# A minibinder along the helices of FliS

A tryptophan lies amid the binding site on the flagellar protein FliS from Sulfoacidibacillus, offering both a broad ring and a hydrogen bond donor. Every structure and outcome here is computed, and none has been measured.

The target sequence: MNPADVYRQQSVLTAPLPVKLAKLHERGALLTRQVRHFTENNEILRARDAITQIEDIITFLRSSLNPDLEVSSYVEATYIFYYDMAVSWYIDPNKVSEGYDSMLEFWESWARTWSQVRD

The starting binder: DEDEEEEEEEEEREKKKEEKLKELLEELFELAHEIKEAEKKILDLRGSDDDEEELEKEKKKIFKLMEKLTDLLGKLIKLMPGELFDGPEVDR

Predicted starting complex, target first:
Amino acid sequence: MNPADVYRQQSVLTAPLPVKLAKLHERGALLTRQVRHFTENNEILRARDAITQIEDIITFLRSSLNPDLEVSSYVEATYIFYYDMAVSWYIDPNKVSEGYDSMLEFWESWARTWSQVRD
Amino acid sequence: DEDEEEEEEEEEREKKKEEKLKELLEELFELAHEIKEAEKKILDLRGSDDDEEELEKEKKKIFKLMEKLTDLLGKLIKLMPGELFDGPEVDR
Repeated sequence: MNPADVYRQQSVLTAPLPVKLAKLHERGALLTRQVRHFTENNEILRARDAITQIEDIITFLRSSLNPDLEVSSYVEATYIFYYDMAVSWYIDPNKVSEGYDSMLEFWESWARTWSQVRD
Repeated sequence: DEDEEEEEEEEEREKKKEEKLKELLEELFELAHEIKEAEKKILDLRGSDDDEEELEKEKKKIFKLMEKLTDLLGKLIKLMPGELFDGPEVDR
């Protein structure tokens, strides 16, 4: 099941939105670690599959943003930045080392944030 | 008289929240501008053979700016968590 399918099944799971958002960002972090692992082991097809899943999660999160809020544009700009980074990794896997720490901290920071809102 | 005091306290809390939001938005606007300028410099530097060291410097700058942006937006999420994402099927 790809990450976008997990979110599509939210109504079956009935988890609150902050919990679902936290899990999506946690999934992004896991996929980011997988990208580095596969790239370091020269498993490029698997790295690109994980990168595509990162892109899918970001696309879903962007589509779920409330467009009526001015601040949503800054959240979307952040997602766009990391989407573009994932695209650059797909094109040239050697670039994974340049952005890895930034991408991982992004996912982990917002996963923690959304988990704290739930509490 | 107590109703007026309670109403005044609620108004004061709303003004403080609005002021904090305004401060965050101002910081976000400046940071977003810095990020766009750094991205523009990176695009310009890719057209030159002599700029590898400066290109790497600008990439590190963008990553530091994105870390700041992520932190600022984390504060915003805590201030208004339910408003940023609106999915009718997930609202319970």

That tryptophan is FliS Trp110. The binder's second helix runs across it, the first helix lies alongside, and a tail loop follows FliS Ser64 to Asn66. Residues belong to the binder unless marked as the target's. Each variant is made from the working design, the best so far, and its swaps are dropped unless they improve on it.

## The helical face

The first variant has leucine in place of Lys78, which ends the second helix, touching FliS Thr113 and hydrogen bonding to FliS Gln116. It is predicted to bind more tightly and becomes the working design. Leucine rests against both target residues, so nonpolar contact seems worth more here than the hydrogen bond.

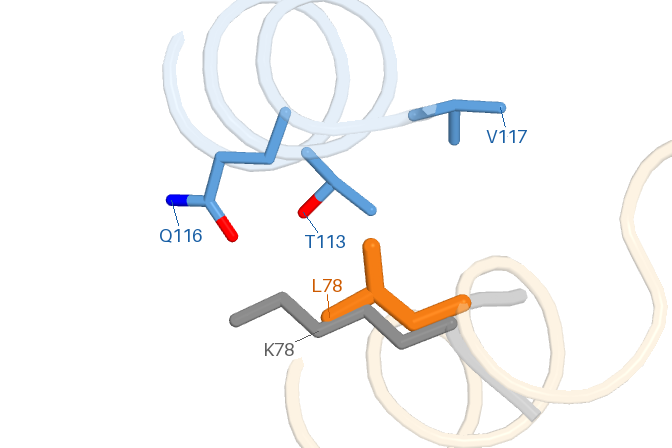
Leucine (orange) in place of Lys78 (gray), with FliS Thr113, Gln116 and Val117 in blue. Dashes in these pictures mark polar contacts in a single prediction; the text follows the consensus of the predictions, so the two can differ.

Next come valine in place of Leu21, arginine in place of Phe63 and tyrosine in place of Leu73. Leu21 grazes FliS Val71; Phe63 nestles among FliS Phe81, Met85, Glu98, Gly99 and Ser102; Leu73 meets FliS Tyr74, Val75 and Trp110. By the model, binding is far less likely. No reliable pose emerges, so it is only a guess that charge and bulk disrupt the hydrophobic face.

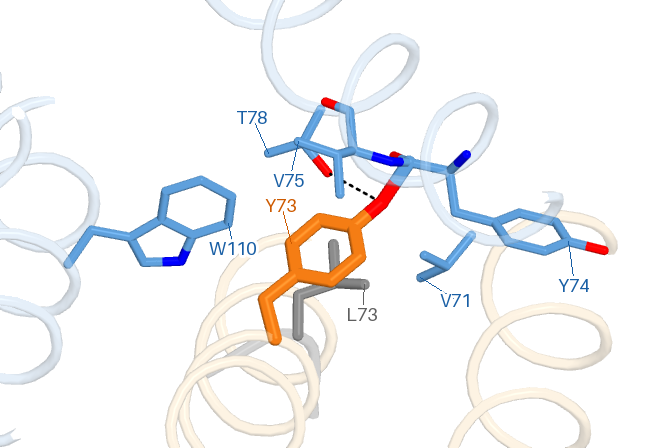
Tyrosine in place of Leu73, with FliS Tyr74, Val75 and Trp110.

Another variant has glutamine in place of Leu21, tryptophan in place of Phe63 and valine in place of Met66, which lies against FliS Thr78 and Phe81. Predicted binding is much weaker. Tryptophan loses FliS Ser102, valine trades FliS Thr78 for Tyr82, and Lys59's salt bridge to FliS Glu98 breaks. Together the altered sizes may unseat the helix.

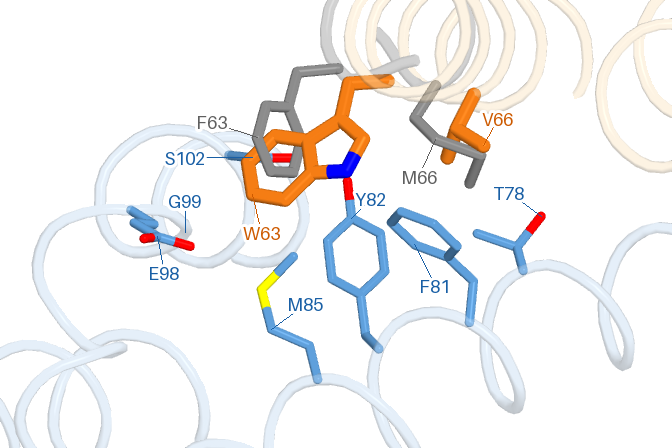
Tryptophan in place of Phe63 and valine in place of Met66, with FliS Phe81, Tyr82 and Met85.

## The tail and the helix edges

Phenylalanine goes in place of Glu89, a tail residue with no steady partner. The swap is expected to make little difference. The ring reaches FliS Leu17, Lys20, Leu21, Leu24, Phe60 and Ser64, and why that earns nothing is unclear.

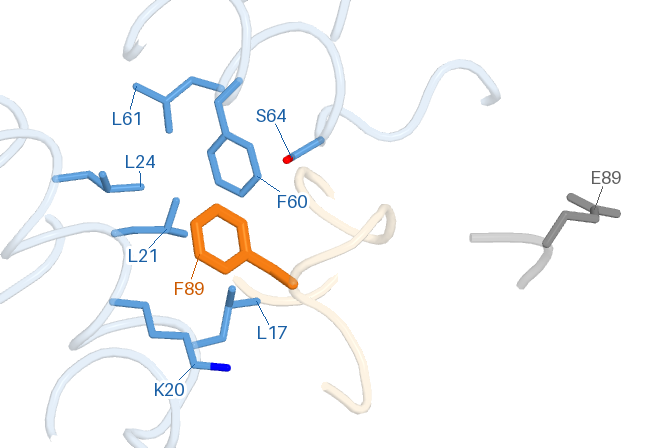
Phenylalanine in place of Glu89, old binder overlaid on the new pose, with FliS Leu17, Leu21, Leu24 and Phe60.

Tyrosine in place of Leu28 comes with isoleucine in place of Phe29 and asparagine in place of Pro88. Leu28 leans on FliS Tyr74, Phe29 brushes it, and Pro88 has no lasting contact. Predicted binding hardly moves. Tyr28 keeps the same partner and the other two stay unengaged, suggesting a tolerant edge.

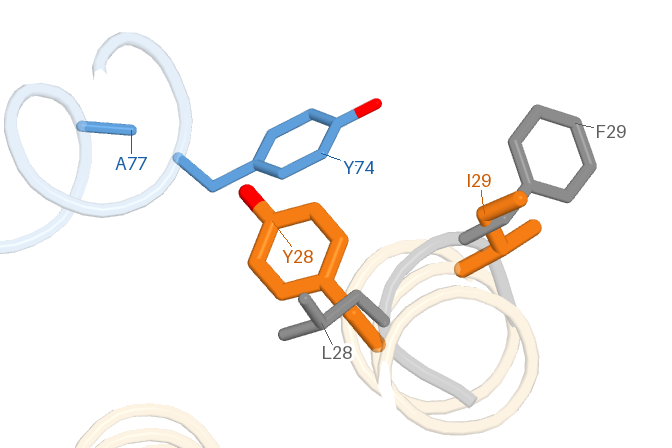
Tyrosine in place of Leu28 and isoleucine in place of Phe29, with FliS Tyr74 and Ala77.

Now take leucine in place of Phe29, methionine in place of Leu78 and glycine in place of Glu83, whose backbone bonds to FliS Asn66. The model finds this about as likely to bind. Leu29 still only brushes FliS Tyr74, Met78 adds FliS Val117 to leucine's partners, and the backbone bond survives, presumably because it needs no side chain.

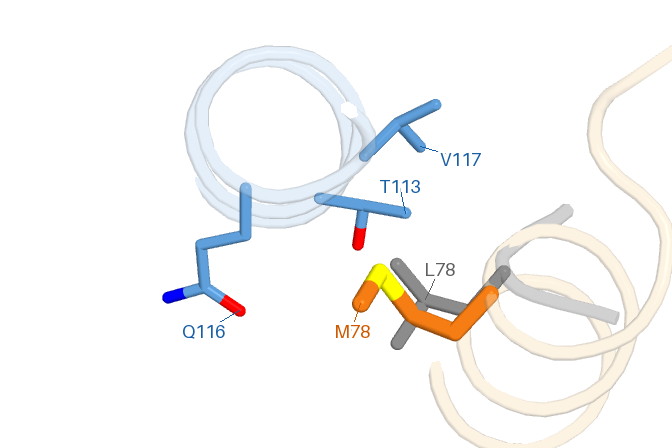
Methionine in place of Leu78, with FliS Thr113, Gln116 and Val117.

Near the tail's tip, asparagine goes in place of Asp91, which has no steady hold on FliS. Predicted binding is essentially unchanged. Asparagine finds no partner either, so this charge probably matters little.

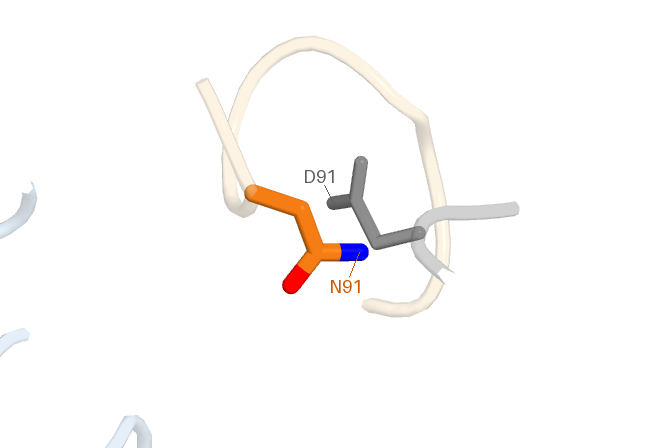
Asparagine in place of Asp91, old binder overlaid on the new pose, with no target residue near enough to draw.

## The second helix and the loop beyond it

Lysine goes in place of Phe63, the ring beside FliS Phe81 and Met85. This single swap is expected to hurt badly. Lysine hydrogen bonds to the backbone of FliS Glu98 but gives up the ring's packing, and a flexible, charged chain seems a poor filling for this pocket.

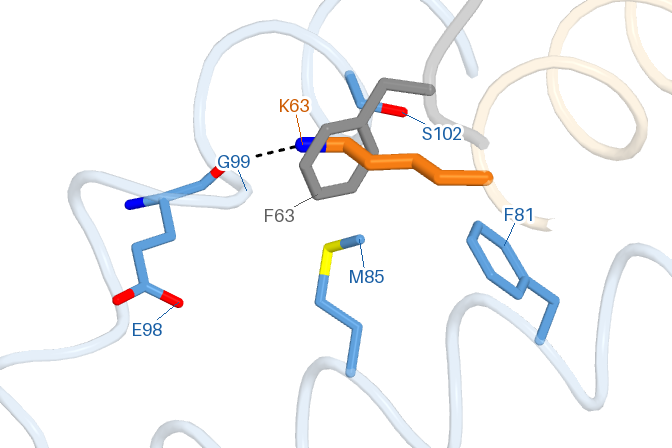
Lysine in place of Phe63, with FliS Phe81, Met85 and Glu98.

The next variant combines isoleucine in place of Leu78, tyrosine in place of Phe85 and glycine in place of the unengaged Glu89. Phe85 sits among FliS Leu21, Ser64, Leu65 and Trp114. Modelled binding stays about level. Tyrosine keeps those neighbours and hydrogen bonds to FliS Tyr79, Ile78 loses FliS Gln116, and Gly89 grazes FliS Phe60. Small gains and losses may cancel.

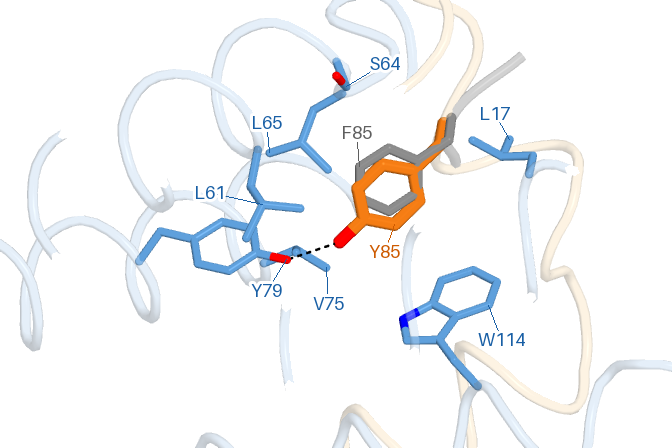
Tyrosine in place of Phe85, with FliS Leu65, Tyr79 and Trp114.

Glutamine in place of Phe63 is joined by tryptophan in place of Ile77 and glutamine in place of Leu84. Ile77 contacts FliS Trp110, Thr113 and Trp114, while Leu84 pairs backbones with FliS Asn66. The variant is predicted to bind far more weakly. The backbone pairing holds, but Gln63 retains only FliS Phe81 and Ser102, and Trp77 misses FliS Trp110. Losing Phe63 is a likely cause, though Trp77 may contribute.

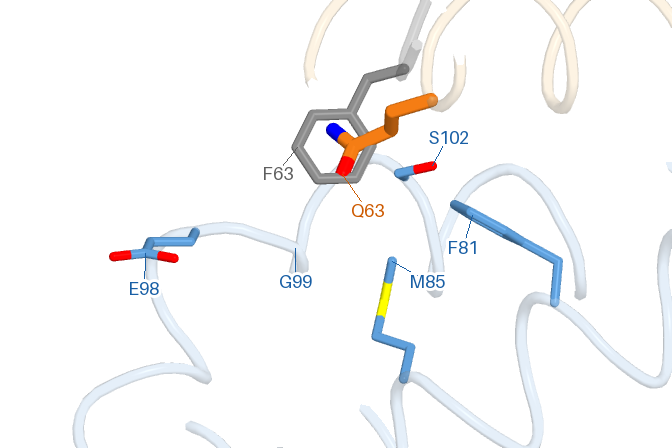
Glutamine in place of Phe63, with FliS Phe81, Met85 and Ser102.

Then come leucine in place of Lys59, glutamate in place of Phe63 and lysine in place of Glu83. The first two old residues both meet FliS Glu98. Binding becomes much less likely, by the model. Lys83 keeps its backbone bond, but the salt bridge is gone and Glu63 scarcely reaches the pocket, perhaps repelled by the target's glutamate.

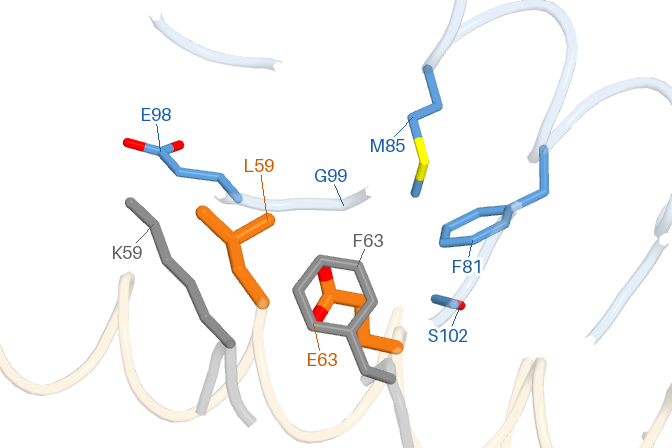
Glutamate in place of Phe63 and leucine in place of Lys59, with FliS Phe81, Met85 and Glu98.

Phenylalanine in place of Met66, over FliS Thr78 and Phe81, accompanies methionine in place of Glu83 and glycine in place of Leu84, both bonded to FliS Asn66. The combination is expected to hurt. Phe66 meets FliS Ala77 and Phe81, Met83 exchanges its backbone bond for contact with FliS Val71 and Trp114, and Gly84 adds a backbone bond to FliS Ser72. Lys59's bridge also breaks, so both helix and loop may have shifted.

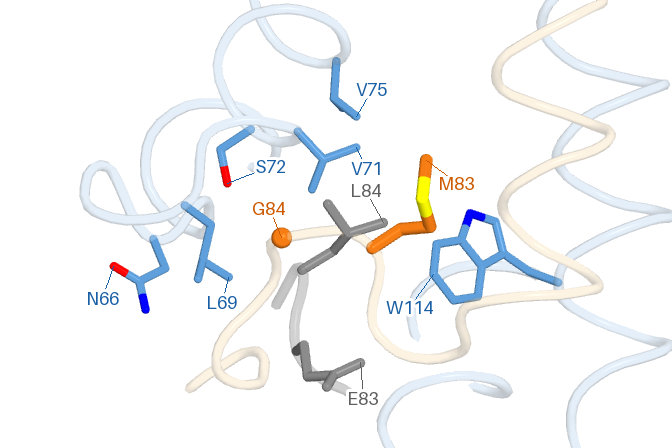
Glycine in place of Leu84 and methionine in place of Glu83, with FliS Asn66, Val71, Ser72 and Trp114.

Aspartate in place of Lys59 reverses the charge facing FliS Glu98. Predicted binding weakens sharply. Aspartate finds no partner, Ile62 leaves FliS Phe81, and Phe63 loses FliS Glu98. Repulsion between the acids plausibly pries at this end of the helix.

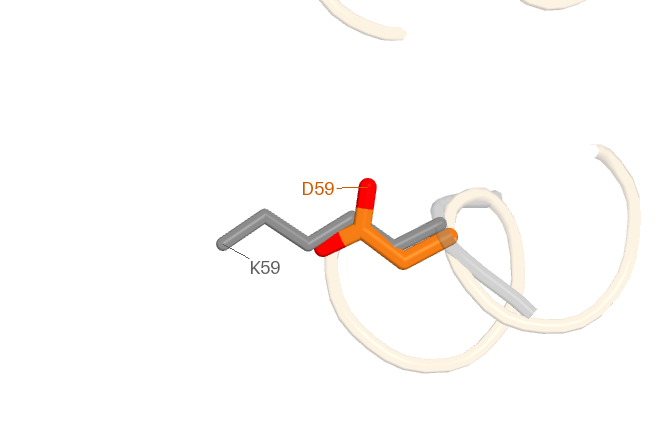
Aspartate in place of Lys59, old binder overlaid on the new pose, with no target residue near enough to draw.

Along the same helix go leucine in place of Ile62, serine in place of Thr70 and valine in place of Leu76. Ile62 touches FliS Phe81, Thr70 touches FliS Phe106 and Trp110, and Leu76 touches FliS Val71. This variant is predicted to bind more weakly. Ser70 hydrogen bonds to FliS Trp110, but packing fades at each swapped position, suggesting that exact shape matters on this face.

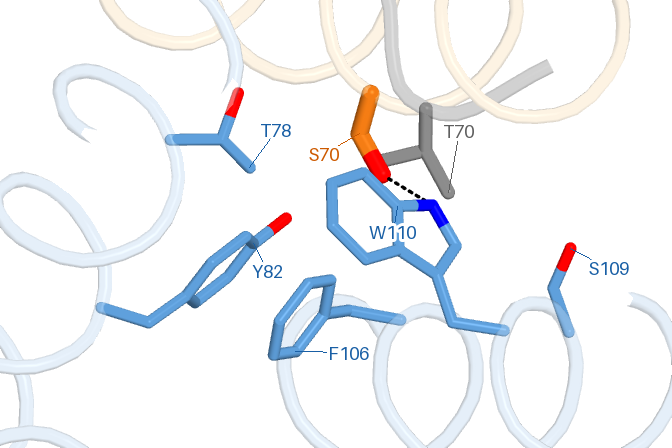
Serine in place of Thr70, with FliS Phe106, Ser109 and Trp110.

## Across the helices and tail

Arginine in place of Phe29 comes with glutamine in place of Glu39 and phenylalanine in place of Glu89. Phe29 only skims FliS Tyr74, and neither glutamate has a steady contact. By the model this variant is more likely to bind, and it becomes the working design, with Leu78 retained. Arg29 forms a salt bridge with FliS Glu70, Gln39 grazes FliS Phe81, and Phe89 covers FliS Leu17, Leu21, Leu24 and Phe60. Since Phe89 alone made little difference, the bridge is an appealing explanation, but the swaps may act together.

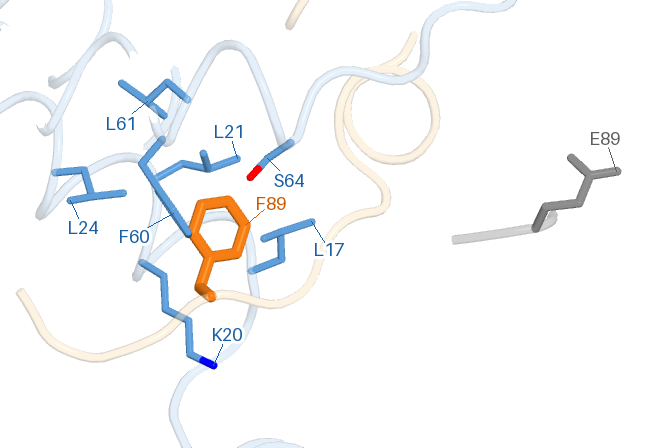
Phenylalanine in place of Glu89, old binder overlaid on the new pose, with FliS Leu17, Leu21, Leu24 and Phe60.

On this background, threonine goes in place of Lys59, the partner of FliS Glu98. Predicted binding holds roughly steady. Threonine hardly reaches the glutamate, so the bridge looks dispensable here. Aspartate's earlier penalty may therefore reflect repulsion, although the backgrounds differ.

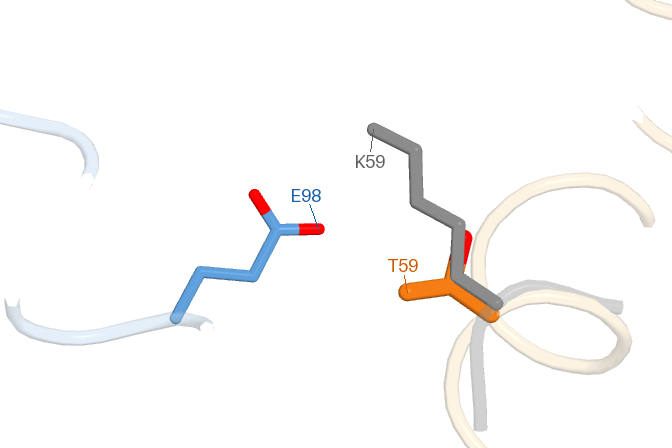
Threonine in place of Lys59, with FliS Glu98.

Another variant has glutamate in place of the unengaged Arg46, lysine in place of the pocket-filling Phe63 and asparagine in place of Asp86, which rests on FliS Asn66. Weaker binding is predicted. Asn86 gains a backbone bond to FliS Ser64, but Lys63 only skims FliS Glu98 and Ser102, and Lys59's bridge goes. The vacated pocket is again the likely cause.

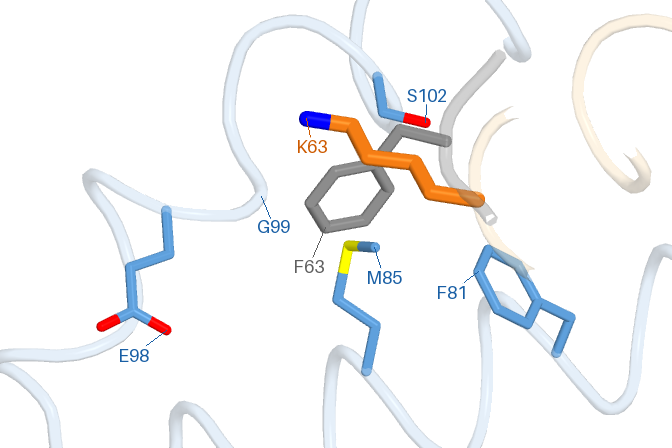
Lysine in place of Phe63, with FliS Phe81, Glu98 and Ser102.

Isoleucine goes in place of Val90, which has no stable contact in the working design. It is expected neither to help nor to hurt appreciably. Isoleucine reaches FliS Leu17, Leu21, Phe60 and Ser64, largely the patch Phe89 already occupied, so the contact may be redundant.

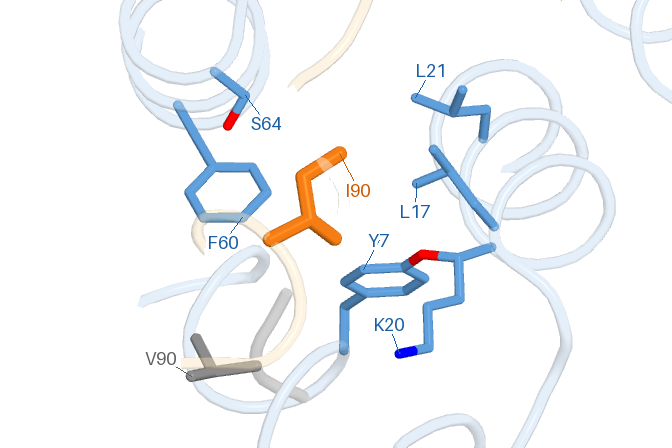
Isoleucine in place of Val90, old binder overlaid on the new pose, with FliS Leu17, Leu21, Phe60 and Ser64.

Phenylalanine in place of Met66 returns, with asparagine in place of both Asp86, beside FliS Asn66, and the free Asp91. Modelled binding is about the same. Phe66 keeps methionine's partners, FliS Thr78 and Phe81, Asn86 pairs backbones with FliS Ser64, and Asn91 stays free. The earlier loss with Phe66 may thus have depended on the accompanying loop swaps or the older background.

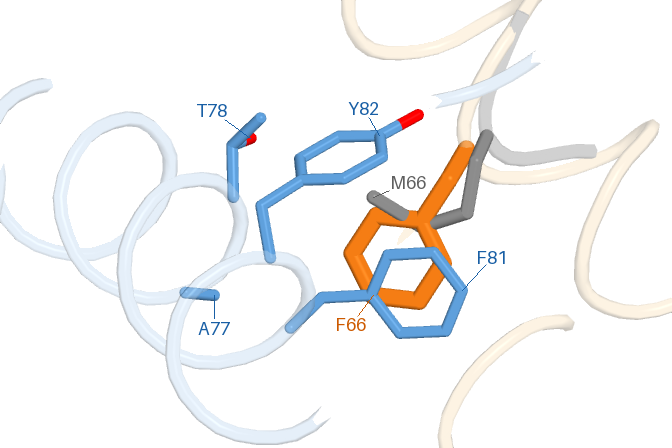
Phenylalanine in place of Met66, with FliS Thr78, Phe81 and Tyr82.

## The whole interface

The best design overall carries Arg29, Gln39, Leu78 and Phe89. It has a confidently modelled interface and is predicted to bind more tightly than the start.

Its sequence: DEDEEEEEEEEEREKKKEEKLKELLEELRELAHEIKEAQKKILDLRGSDDDEEELEKEKKKIFKLMEKLTDLLGKLILLMPGELFDGPFVDR

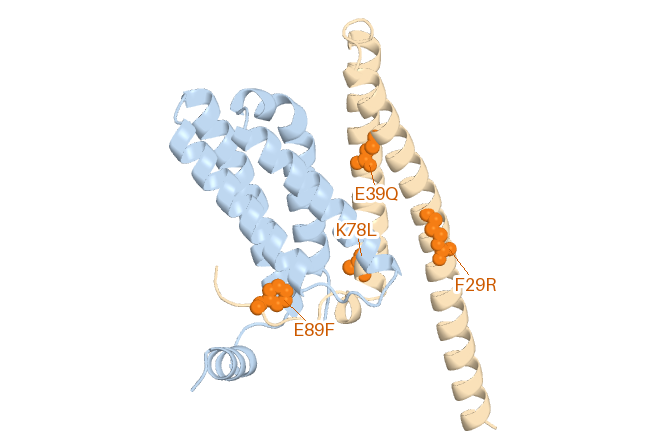
The final complex, with FliS pale blue, the binder pale orange and side chains that differ from the start as orange spheres.

The predictions favor a closely fitted hydrophobic second helix, above all phenylalanine at 63 against FliS Phe81 and Met85. Every variant replacing it fares worse, though only lysine is tested alone. Ile62, Met66, Thr70, Leu73, Leu76 and Ile77 continue that face across FliS Trp110, and position 78 prefers leucine to lysine. In the tail, the favored arrangement keeps backbone bonds from positions 83 and 84 to FliS Asn66 and an aromatic ring at 85. Arginine at 29, facing FliS Glu70, is favored as a set with Gln39 and Phe89.

The predictions disfavor charged or polar residues at 63, an acid at 59 opposite FliS Glu98, and reshaping positions 62, 70 and 76 together. Extra hydrophobic contact near the tail's tip is not, on its own, expected to tighten binding.